Sequence variants of a nanobody designed against UPF0250 protein Q7C_1169

Target, UPF0250 protein Q7C_1169: MTTPEQPDTLLEFPCQYPVKVMGESHADFSDLVVKIIRRHADDVSDNAVRTRQSSGGKYSSVTVTITATSKAQLDAIYQDLTAEPRVKYAL

Starting nanobody, numbered sequentially along the chain: QLQLVESGGGLVQAGGSMRLSCAASGSLIDYIVGWHRQAPGKQRELVAAIHLMYTSYDDSVKGRFTISRDNTKNTVYLQMNSLKVEDTAVYYCAREPDDPDVDEWYWGQGTQVTVSS

Structure prediction before any mutation:
Amino acid sequence: MTTPEQPDTLLEFPCQYPVKVMGESHADFSDLVVKIIRRHADDVSDNAVRTRQSSGGKYSSVTVTITATSKAQLDAIYQDLTAEPRVKYAL
Amino acid sequence: QLQLVESGGGLVQAGGSMRLSCAASGSLIDYIVGWHRQAPGKQRELVAAIHLMYTSYDDSVKGRFTISRDNTKNTVYLQMNSLKVEDTAVYYCAREPDDPDVDEWYWGQGTQVTVSS
């Protein structure tokens, strides 16, 4: 039986991709997120990082915009982010 | 102004299934869209979210809930299986704001889900 795949935007690499991460509201959370992403993306500048409060202040929300070069690169980033106990959501 | 309207809630027995829908008056593409729930006396909590190619779930619903979207209908769904009494809550659909300098999300009015034993 064929299950309909969710329509998504077909990404053409390289592209600017906003990696969004939510986790505990601590001062070093954005540094942790950037450290993890840099394992797989060399060109993350400080200017590519945005932080704001999420959901009534329970979480910090960090957006790191990268030049994504492949689906495999993004998957590796998301696997590492999801494995981090301080990360609640990676999107 | 973007409007979000939830539907599909109601009464269901424990172990049952239910699908919620969130219809948007505008595009959901490229934005985080999430389902939140608020049980009586508790804070509203994110349970599932979708952004581009990735989804994420609260541990309490992993394996039981599935978020999906249909971009041609500007609609996001929450499929809830193996429902438990503790899933009883008002469920809200939310989308992040357009403007990165704005913190407030767009919220729906909510749909009640009641799981009876």

All structures and binding effects described here are computational predictions, not measurements.

1. The Met53Leu variant is predicted to bind the target more avidly than the starting design. In CDR2, Leu53 keeps the methionine's contacts with target Leu11, Tyr17 and Lys71 and adds a backbone hydrogen bond to Tyr17, although binder Tyr54 loses contact with target Leu91. The branched, less flexible leucine may seat the loop better on this largely nonpolar patch. This variant becomes the template, the best design so far, on which further changes are made.

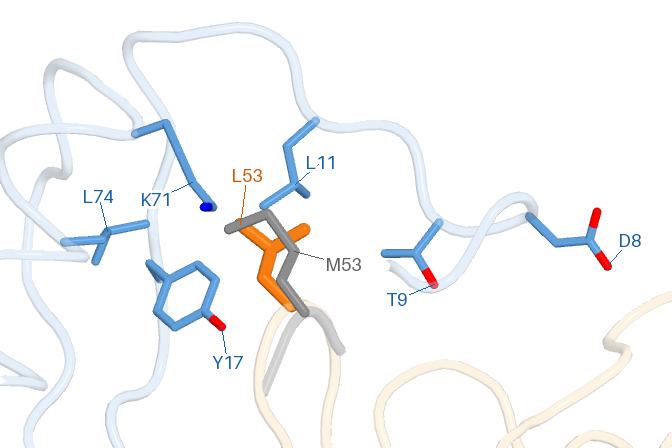
Met53Leu, with the old side chain in gray, the new one in orange and target residues, including Leu11, Tyr17 and Lys71, in blue. Throughout, dashed lines are the polar contacts of just the one model drawn; a bond that most other predictions lack is treated as absent in the text.

2. Benchmarked against the template, the His51Trp variant ranks far lower for predicted binding. His51 in CDR2 lies against target Pro18, Lys20 and Leu91 and hydrogen-bonds to the Leu91 backbone. Tryptophan keeps the packing and reaches target Tyr17, but that hydrogen bond disappears, as does the one from binder Leu53. The larger ring probably displaces its neighbors, and His51 is retained.

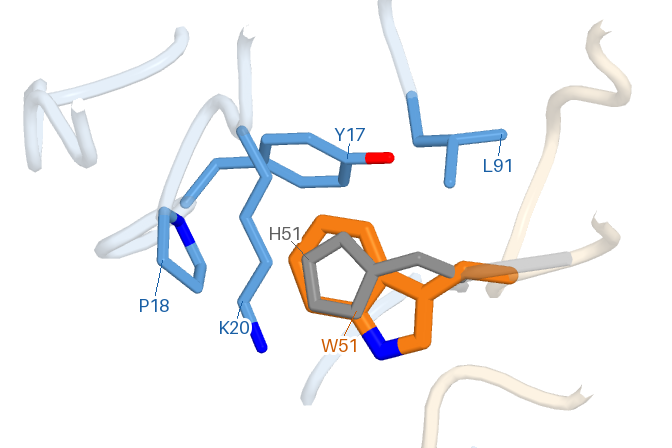
His51Trp beside target Tyr17, Pro18, Lys20 and Leu91.

3. In terms of predicted binding, Ser56Tyr with Asp103Phe makes the nanobody superior to the template. In CDR2, Ser56 touches only target Leu91, whereas Tyr56 also covers Tyr89. In CDR3, Asp103 grazes target Arg52 and Gln53, whereas Phe103 rests on Ser54 and Ser55. Binder Asn71 also gains a hydrogen bond to the backbone of target Asp8. Both rings plausibly bury more surface, but their contributions cannot be separated here. Both changes enter the template.

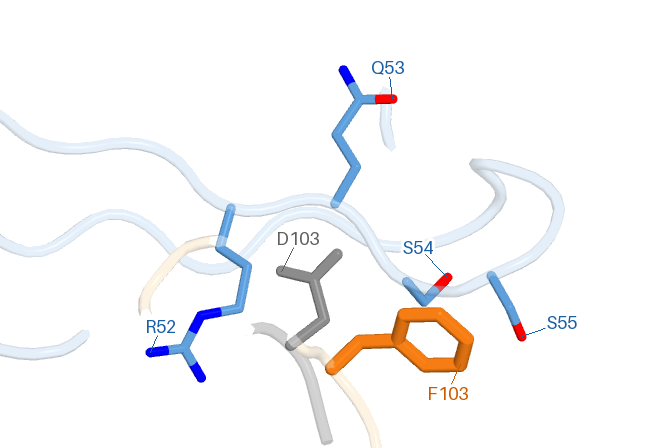
Asp103Phe beside target Arg52, Gln53, Ser54 and Ser55.

4. The prediction for Leu52Tyr is poorer binding. Either side chain at this CDR2 position contacts target Tyr17 and Pro18, so the larger, more polar tyrosine finds no new partner. Elsewhere, binder Glu96 gains a salt bridge to target Arg52 and binder Asn71 loses its hydrogen bond. These contacts do not clearly explain the decline, and Leu52 stays.

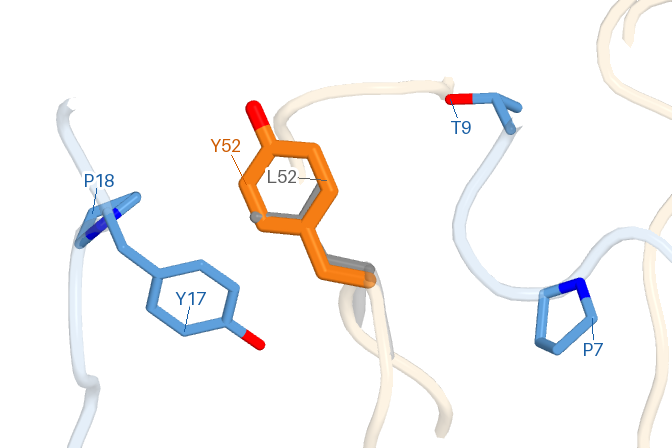
Leu52Tyr with target Pro7, Thr9, Tyr17 and Pro18.

5. The computed affinity conferred by Leu53Asn with Tyr54His trails that of the template by a wide margin. The polar Asn53 gives up all of the leucine's contacts with target Leu11, Tyr17 and Lys71. Next to it in CDR2, Tyr54 fits against target Tyr17, Leu74 and Tyr78 and hydrogen-bonds to both the side chain and backbone of Asp75. His54 bonds to Tyr17 and touches Tyr78 and Leu91, but reaches neither Leu74 nor Asp75. Either change could be responsible, and neither is kept.

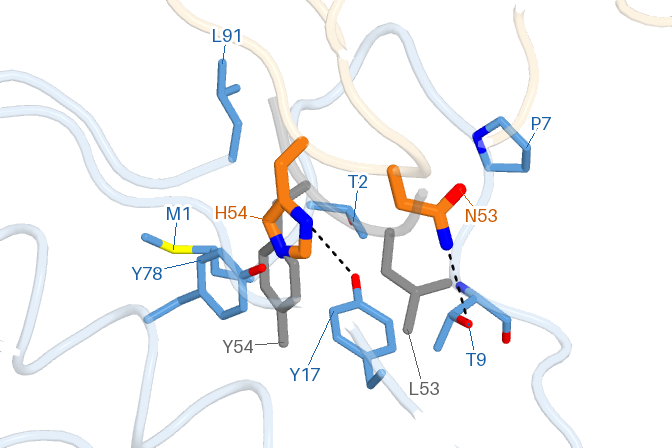
Leu53Asn and Tyr54His with target residues including Pro7, Tyr17, Tyr78 and Leu91.

6. The Glu96Trp variant is predicted to bind less avidly than the template. Glu96 in CDR3 forms a salt bridge with target Lys20, whereas tryptophan makes no lasting contact. The nanobody shifts on the target, and its Pro100 and Phe103 lose contacts with target Arg52 and Ser54, respectively. Lost charge pairing, added bulk or both may account for the result, and Glu96 is retained.

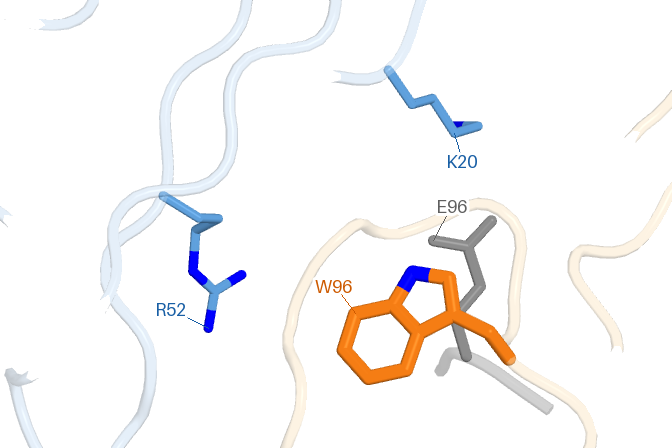
Glu96Trp near target Lys20 and Arg52.

7. Against the template, the Thr55Ile variant ranks about equally for predicted binding. Thr55 in CDR2 only brushes target Leu91, and isoleucine makes similarly marginal contact with Glu5 and Leu91. The extra nonpolar surface apparently has little to cover, and the change is not adopted.

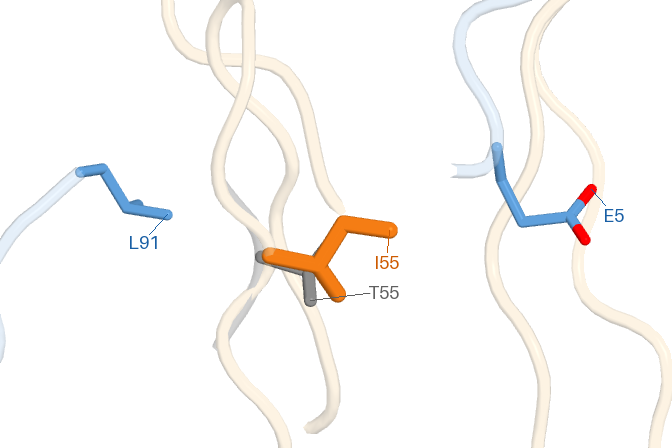
Thr55Ile near target Glu5 and Leu91.

8. In terms of modelled binding, Ile32Asp with Tyr54His makes the nanobody far inferior to the template. Ile32 in CDR1 lies against target Lys20 and Leu91, while aspartate scarcely reaches either and forms no salt bridge with the lysine. His54 again forfeits target Leu74 and both hydrogen bonds to Asp75, and binder Tyr56 loses contact with target Leu91. The cost cannot be assigned to one change, and both are discarded.

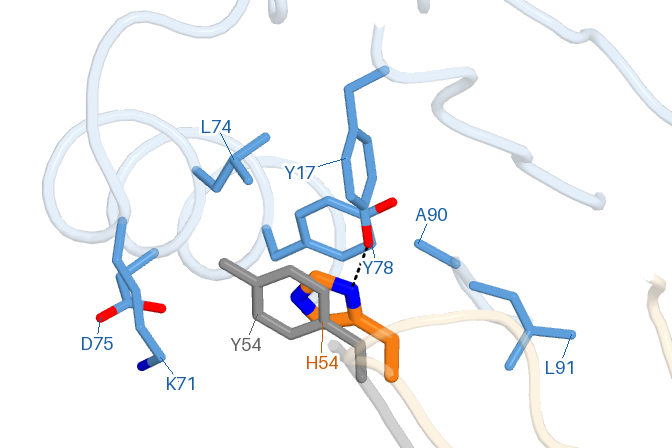
Tyr54His among target residues including Tyr17, Leu74, Asp75 and Tyr78.

9. The prediction for Tyr54Leu is much poorer binding. Leucine contacts target Tyr78 and Leu91, but loses Tyr17 and Leu74 and has no hydroxyl to offer Asp75. The nanobody moves, separating its Leu53 from target Tyr17 and Lys71, and new CDR3 contacts with target Arg52 do not compensate. This single change suggests that the tyrosine's reach and hydroxyl anchor CDR2 to the target helix. Tyr54 stays.

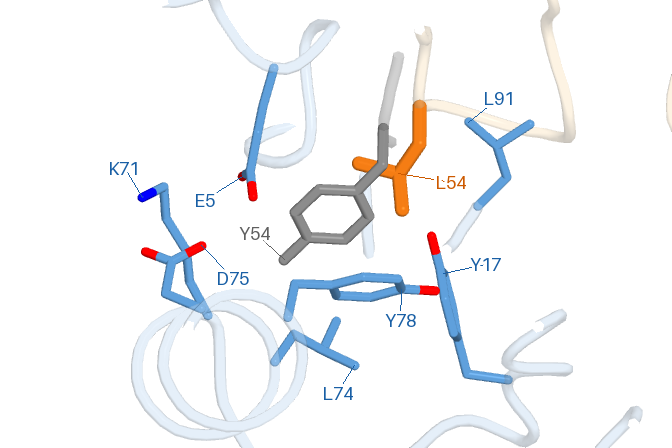
Tyr54Leu among target residues including Tyr17, Leu74, Asp75, Tyr78 and Leu91.

10. The expected affinity with Phe103Tyr roughly equals that of the template. The CDR3 ring remains on target Ser55 and exchanges contact with Ser54 for contact with Arg52. The added hydroxyl makes no hydrogen bond to the target, which may explain the lack of benefit. Phe103 is retained.

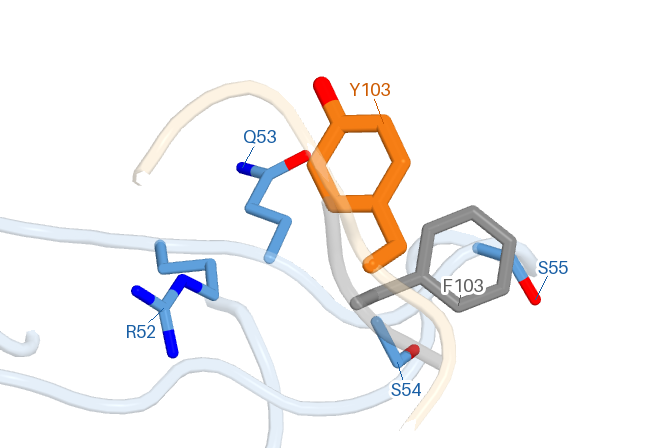
Phe103Tyr beside target Arg52, Gln53, Ser54 and Ser55.

11. The Thr55Val variant is expected to bind about as well as the template. Unlike the loosely engaged threonine, Val55 contacts target Glu5 and forms a main-chain hydrogen bond with Thr3. Binder Tyr54, Tyr56 and Tyr57 also pick up contacts with the target's N-terminus. That segment may be too flexible for these interactions to yield a net gain, and the template is unchanged.

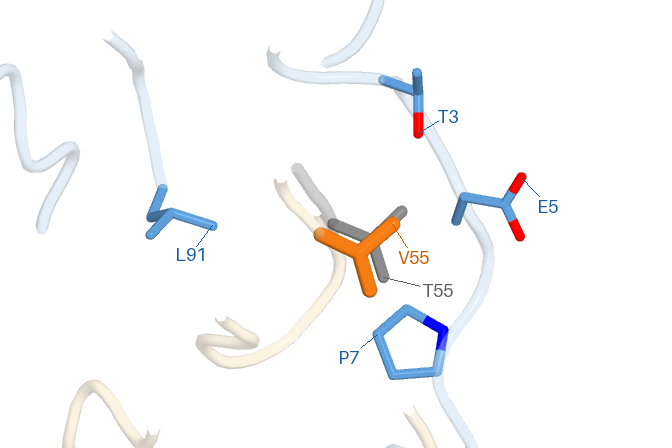
Thr55Val with target Thr3, Glu5, Pro7 and Leu91.

12. Benchmarked against the template, the variant carrying Glu96Asp and Phe103Ser ranks about equally for predicted binding. Asp96 pairs with target Arg52 instead of Lys20, while binder Asp98 takes over the salt bridge to Lys20. Ser103 only skims target Ser54 and Ser55, where the ring rested. The acidic CDR3 seems able to redistribute its charge pairs, and a ring at 103 appears dispensable in this combination. Neither change is kept.

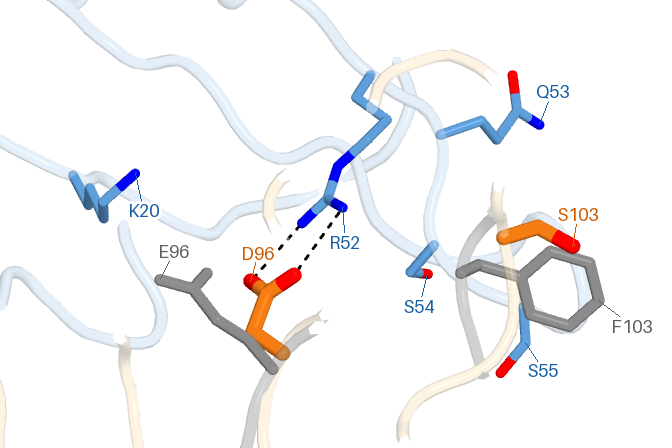
Glu96Asp and Phe103Ser with target residues including Lys20, Arg52, Ser54 and Ser55.

13. In terms of predicted binding, Tyr31Phe leaves the nanobody on par with the template. Tyr31 in CDR1 has no persistent partner, and phenylalanine merely grazes target Lys20. The hydroxyl probably matters little at this peripheral position, and Tyr31 stays.

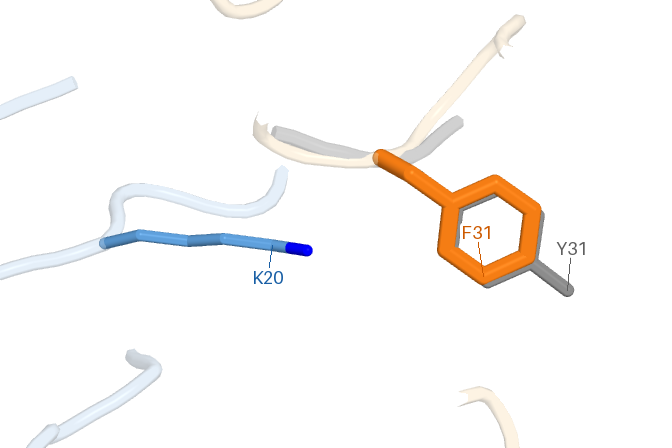
Tyr31Phe near target Lys20.

14. The prediction for Pro97Ser is improved binding. Pro97 in CDR3 makes only glancing contact with target Arg52, whereas the Ser97 backbone hydrogen-bonds to it. Arg52 also gains a salt bridge from binder Glu96 and a backbone hydrogen bond from Asp99 in place of Pro100, and binder Asp101 pairs its main chain with target Gln53. Removing the proline's constraint plausibly lets the loop settle along this target strand, outweighing the loss of binder Asn71 and Phe103 contacts with target Asp8 and Ser54, respectively. Ser97 enters the template.

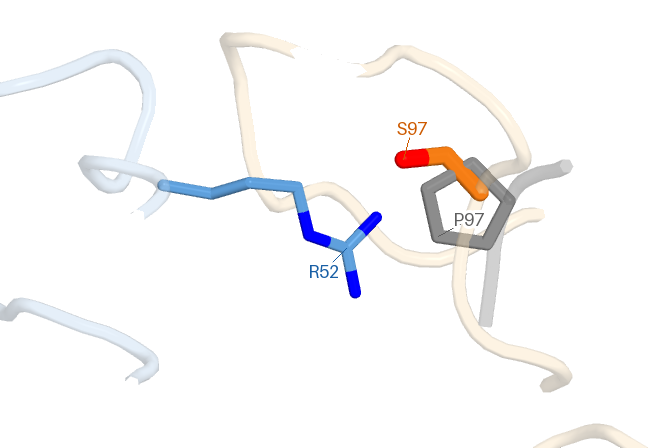
Pro97Ser beside target Arg52.

15. The computed affinity conferred by Tyr57Thr with Asp101His about equals that of the new template. Neither tyrosine nor threonine at CDR2 position 57 holds a contact with the target. In CDR3, His101 preserves the main-chain hydrogen bond with target Gln53, which should depend little on the side chain. Neither change is adopted.

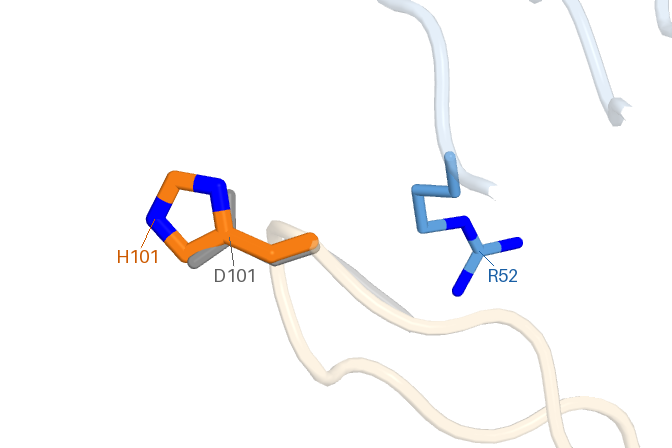
Asp101His near target Arg52.

16. The Leu53Tyr variant is predicted to bind about as well as the template. Tyrosine keeps the contacts with target Leu11 and Lys71, adds Leu74 and hydrogen-bonds to the Leu11 backbone, but surrenders both the packing and the hydrogen bond with Tyr17. The gains and losses appear to cancel, and Leu53 is retained.

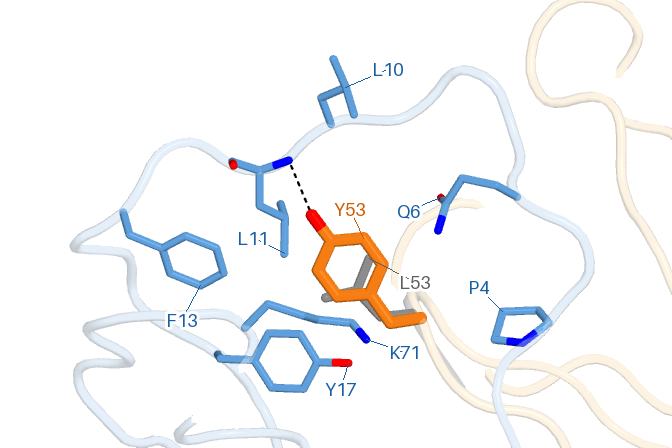
Leu53Tyr among target residues including Leu11, Phe13, Tyr17 and Lys71.

17. Against the template, the Asp101Glu variant ranks about equally for predicted binding. The longer acidic side chain finds no additional partner, and the main-chain bond with target Gln53 persists. The template keeps Asp101.

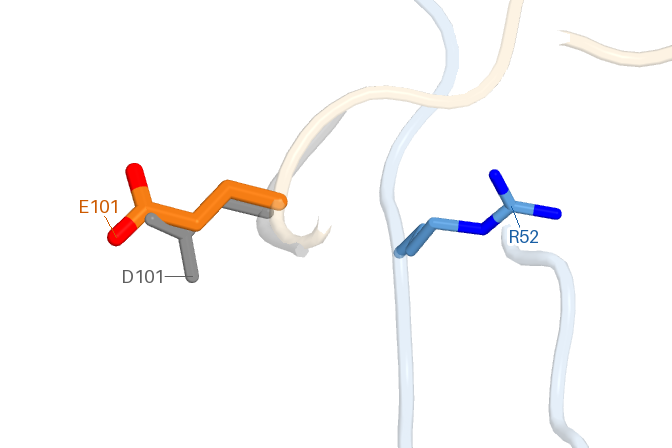
Asp101Glu near target Arg52.

18. In terms of modelled binding, Val102Thr leaves the nanobody on par with the template. These similarly shaped residues both rest on target Ser55, so this CDR3 position seems to accept a hydroxyl in place of a methyl group. Val102 stays.

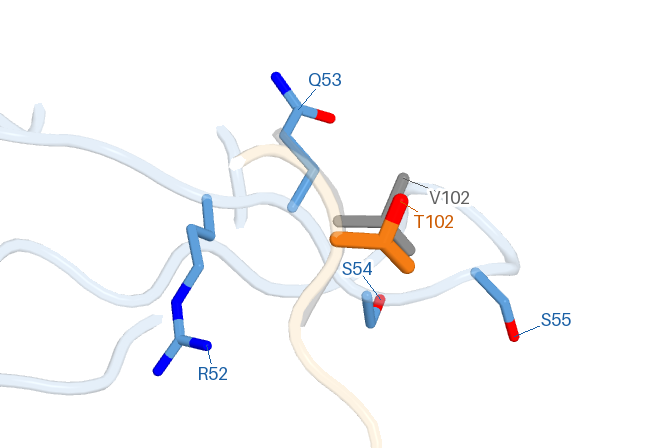
Val102Thr beside target Arg52, Gln53, Ser54 and Ser55.

19. The prediction for Asp101Tyr is essentially unaffected binding. Tyrosine makes the same main-chain hydrogen bond with target Gln53 as aspartate, histidine and glutamate, supporting the inference that this position contributes through its backbone. The change is not kept.

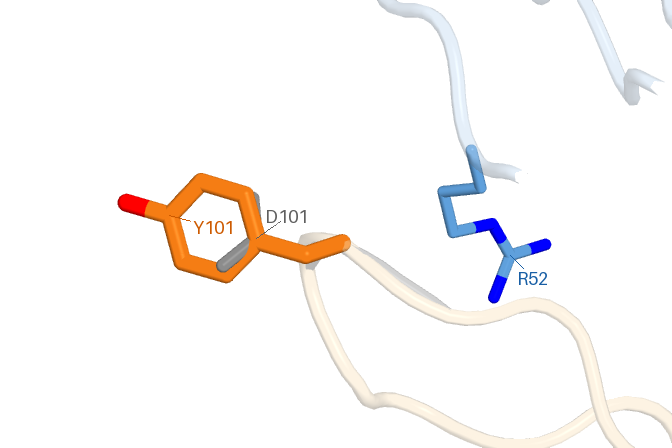
Asp101Tyr near target Arg52.

The best design overall is variant 14, which carries Met53Leu, Ser56Tyr, Pro97Ser and Asp103Phe and ranks far above the starting nanobody for predicted binding.

Final sequence: QLQLVESGGGLVQAGGSMRLSCAASGSLIDYIVGWHRQAPGKQRELVAAIHLLYTYYDDSVKGRFTISRDNTKNTVYLQMNSLKVEDTAVYYCARESDDPDVFEWYWGQGTQVTVSS

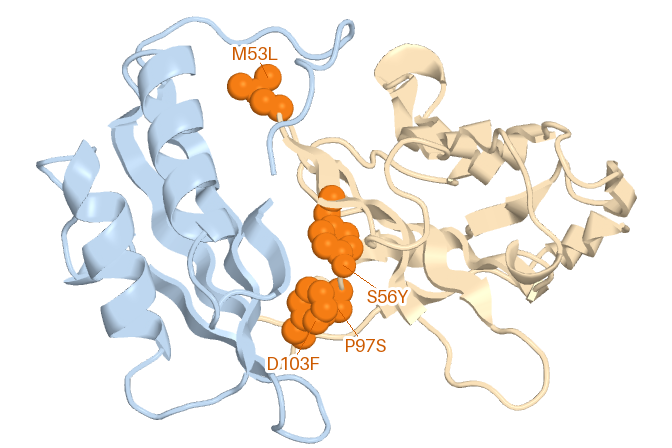
The final complex, with the target in pale blue, the binder in pale orange and the side chains that differ from the start as orange spheres.

The predictions favor a binder anchored through CDR2. They prefer tyrosine at 54, bridging target Tyr17 and the helix bearing Leu74, Asp75 and Tyr78, and histidine at 51, bonded to the backbone of target Leu91. Leucine suits position 52, while leucine or tyrosine serves at 53 against target Leu11 and Lys71. Binder Ile32 and Tyr56 add packing around target Lys20, Tyr89 and Leu91, although neither is tested alone.

In CDR3, the predictions favor an acidic residue at 96, near target Lys20 and Arg52, and serine over proline at 97, apparently so that the backbone can hydrogen-bond along target Arg52 and Gln53. Binder positions 31, 55, 57, 101 and 102 tolerate the substitutions tried, position 103 accepts tyrosine, and extra contacts with the target's N-terminus bring no computed gain. The changes predicted to be worth avoiding are shorter side chains at 54, tryptophan at 51 or 96, tyrosine at 52 and, less certainly, small polar residues at 32 or 53.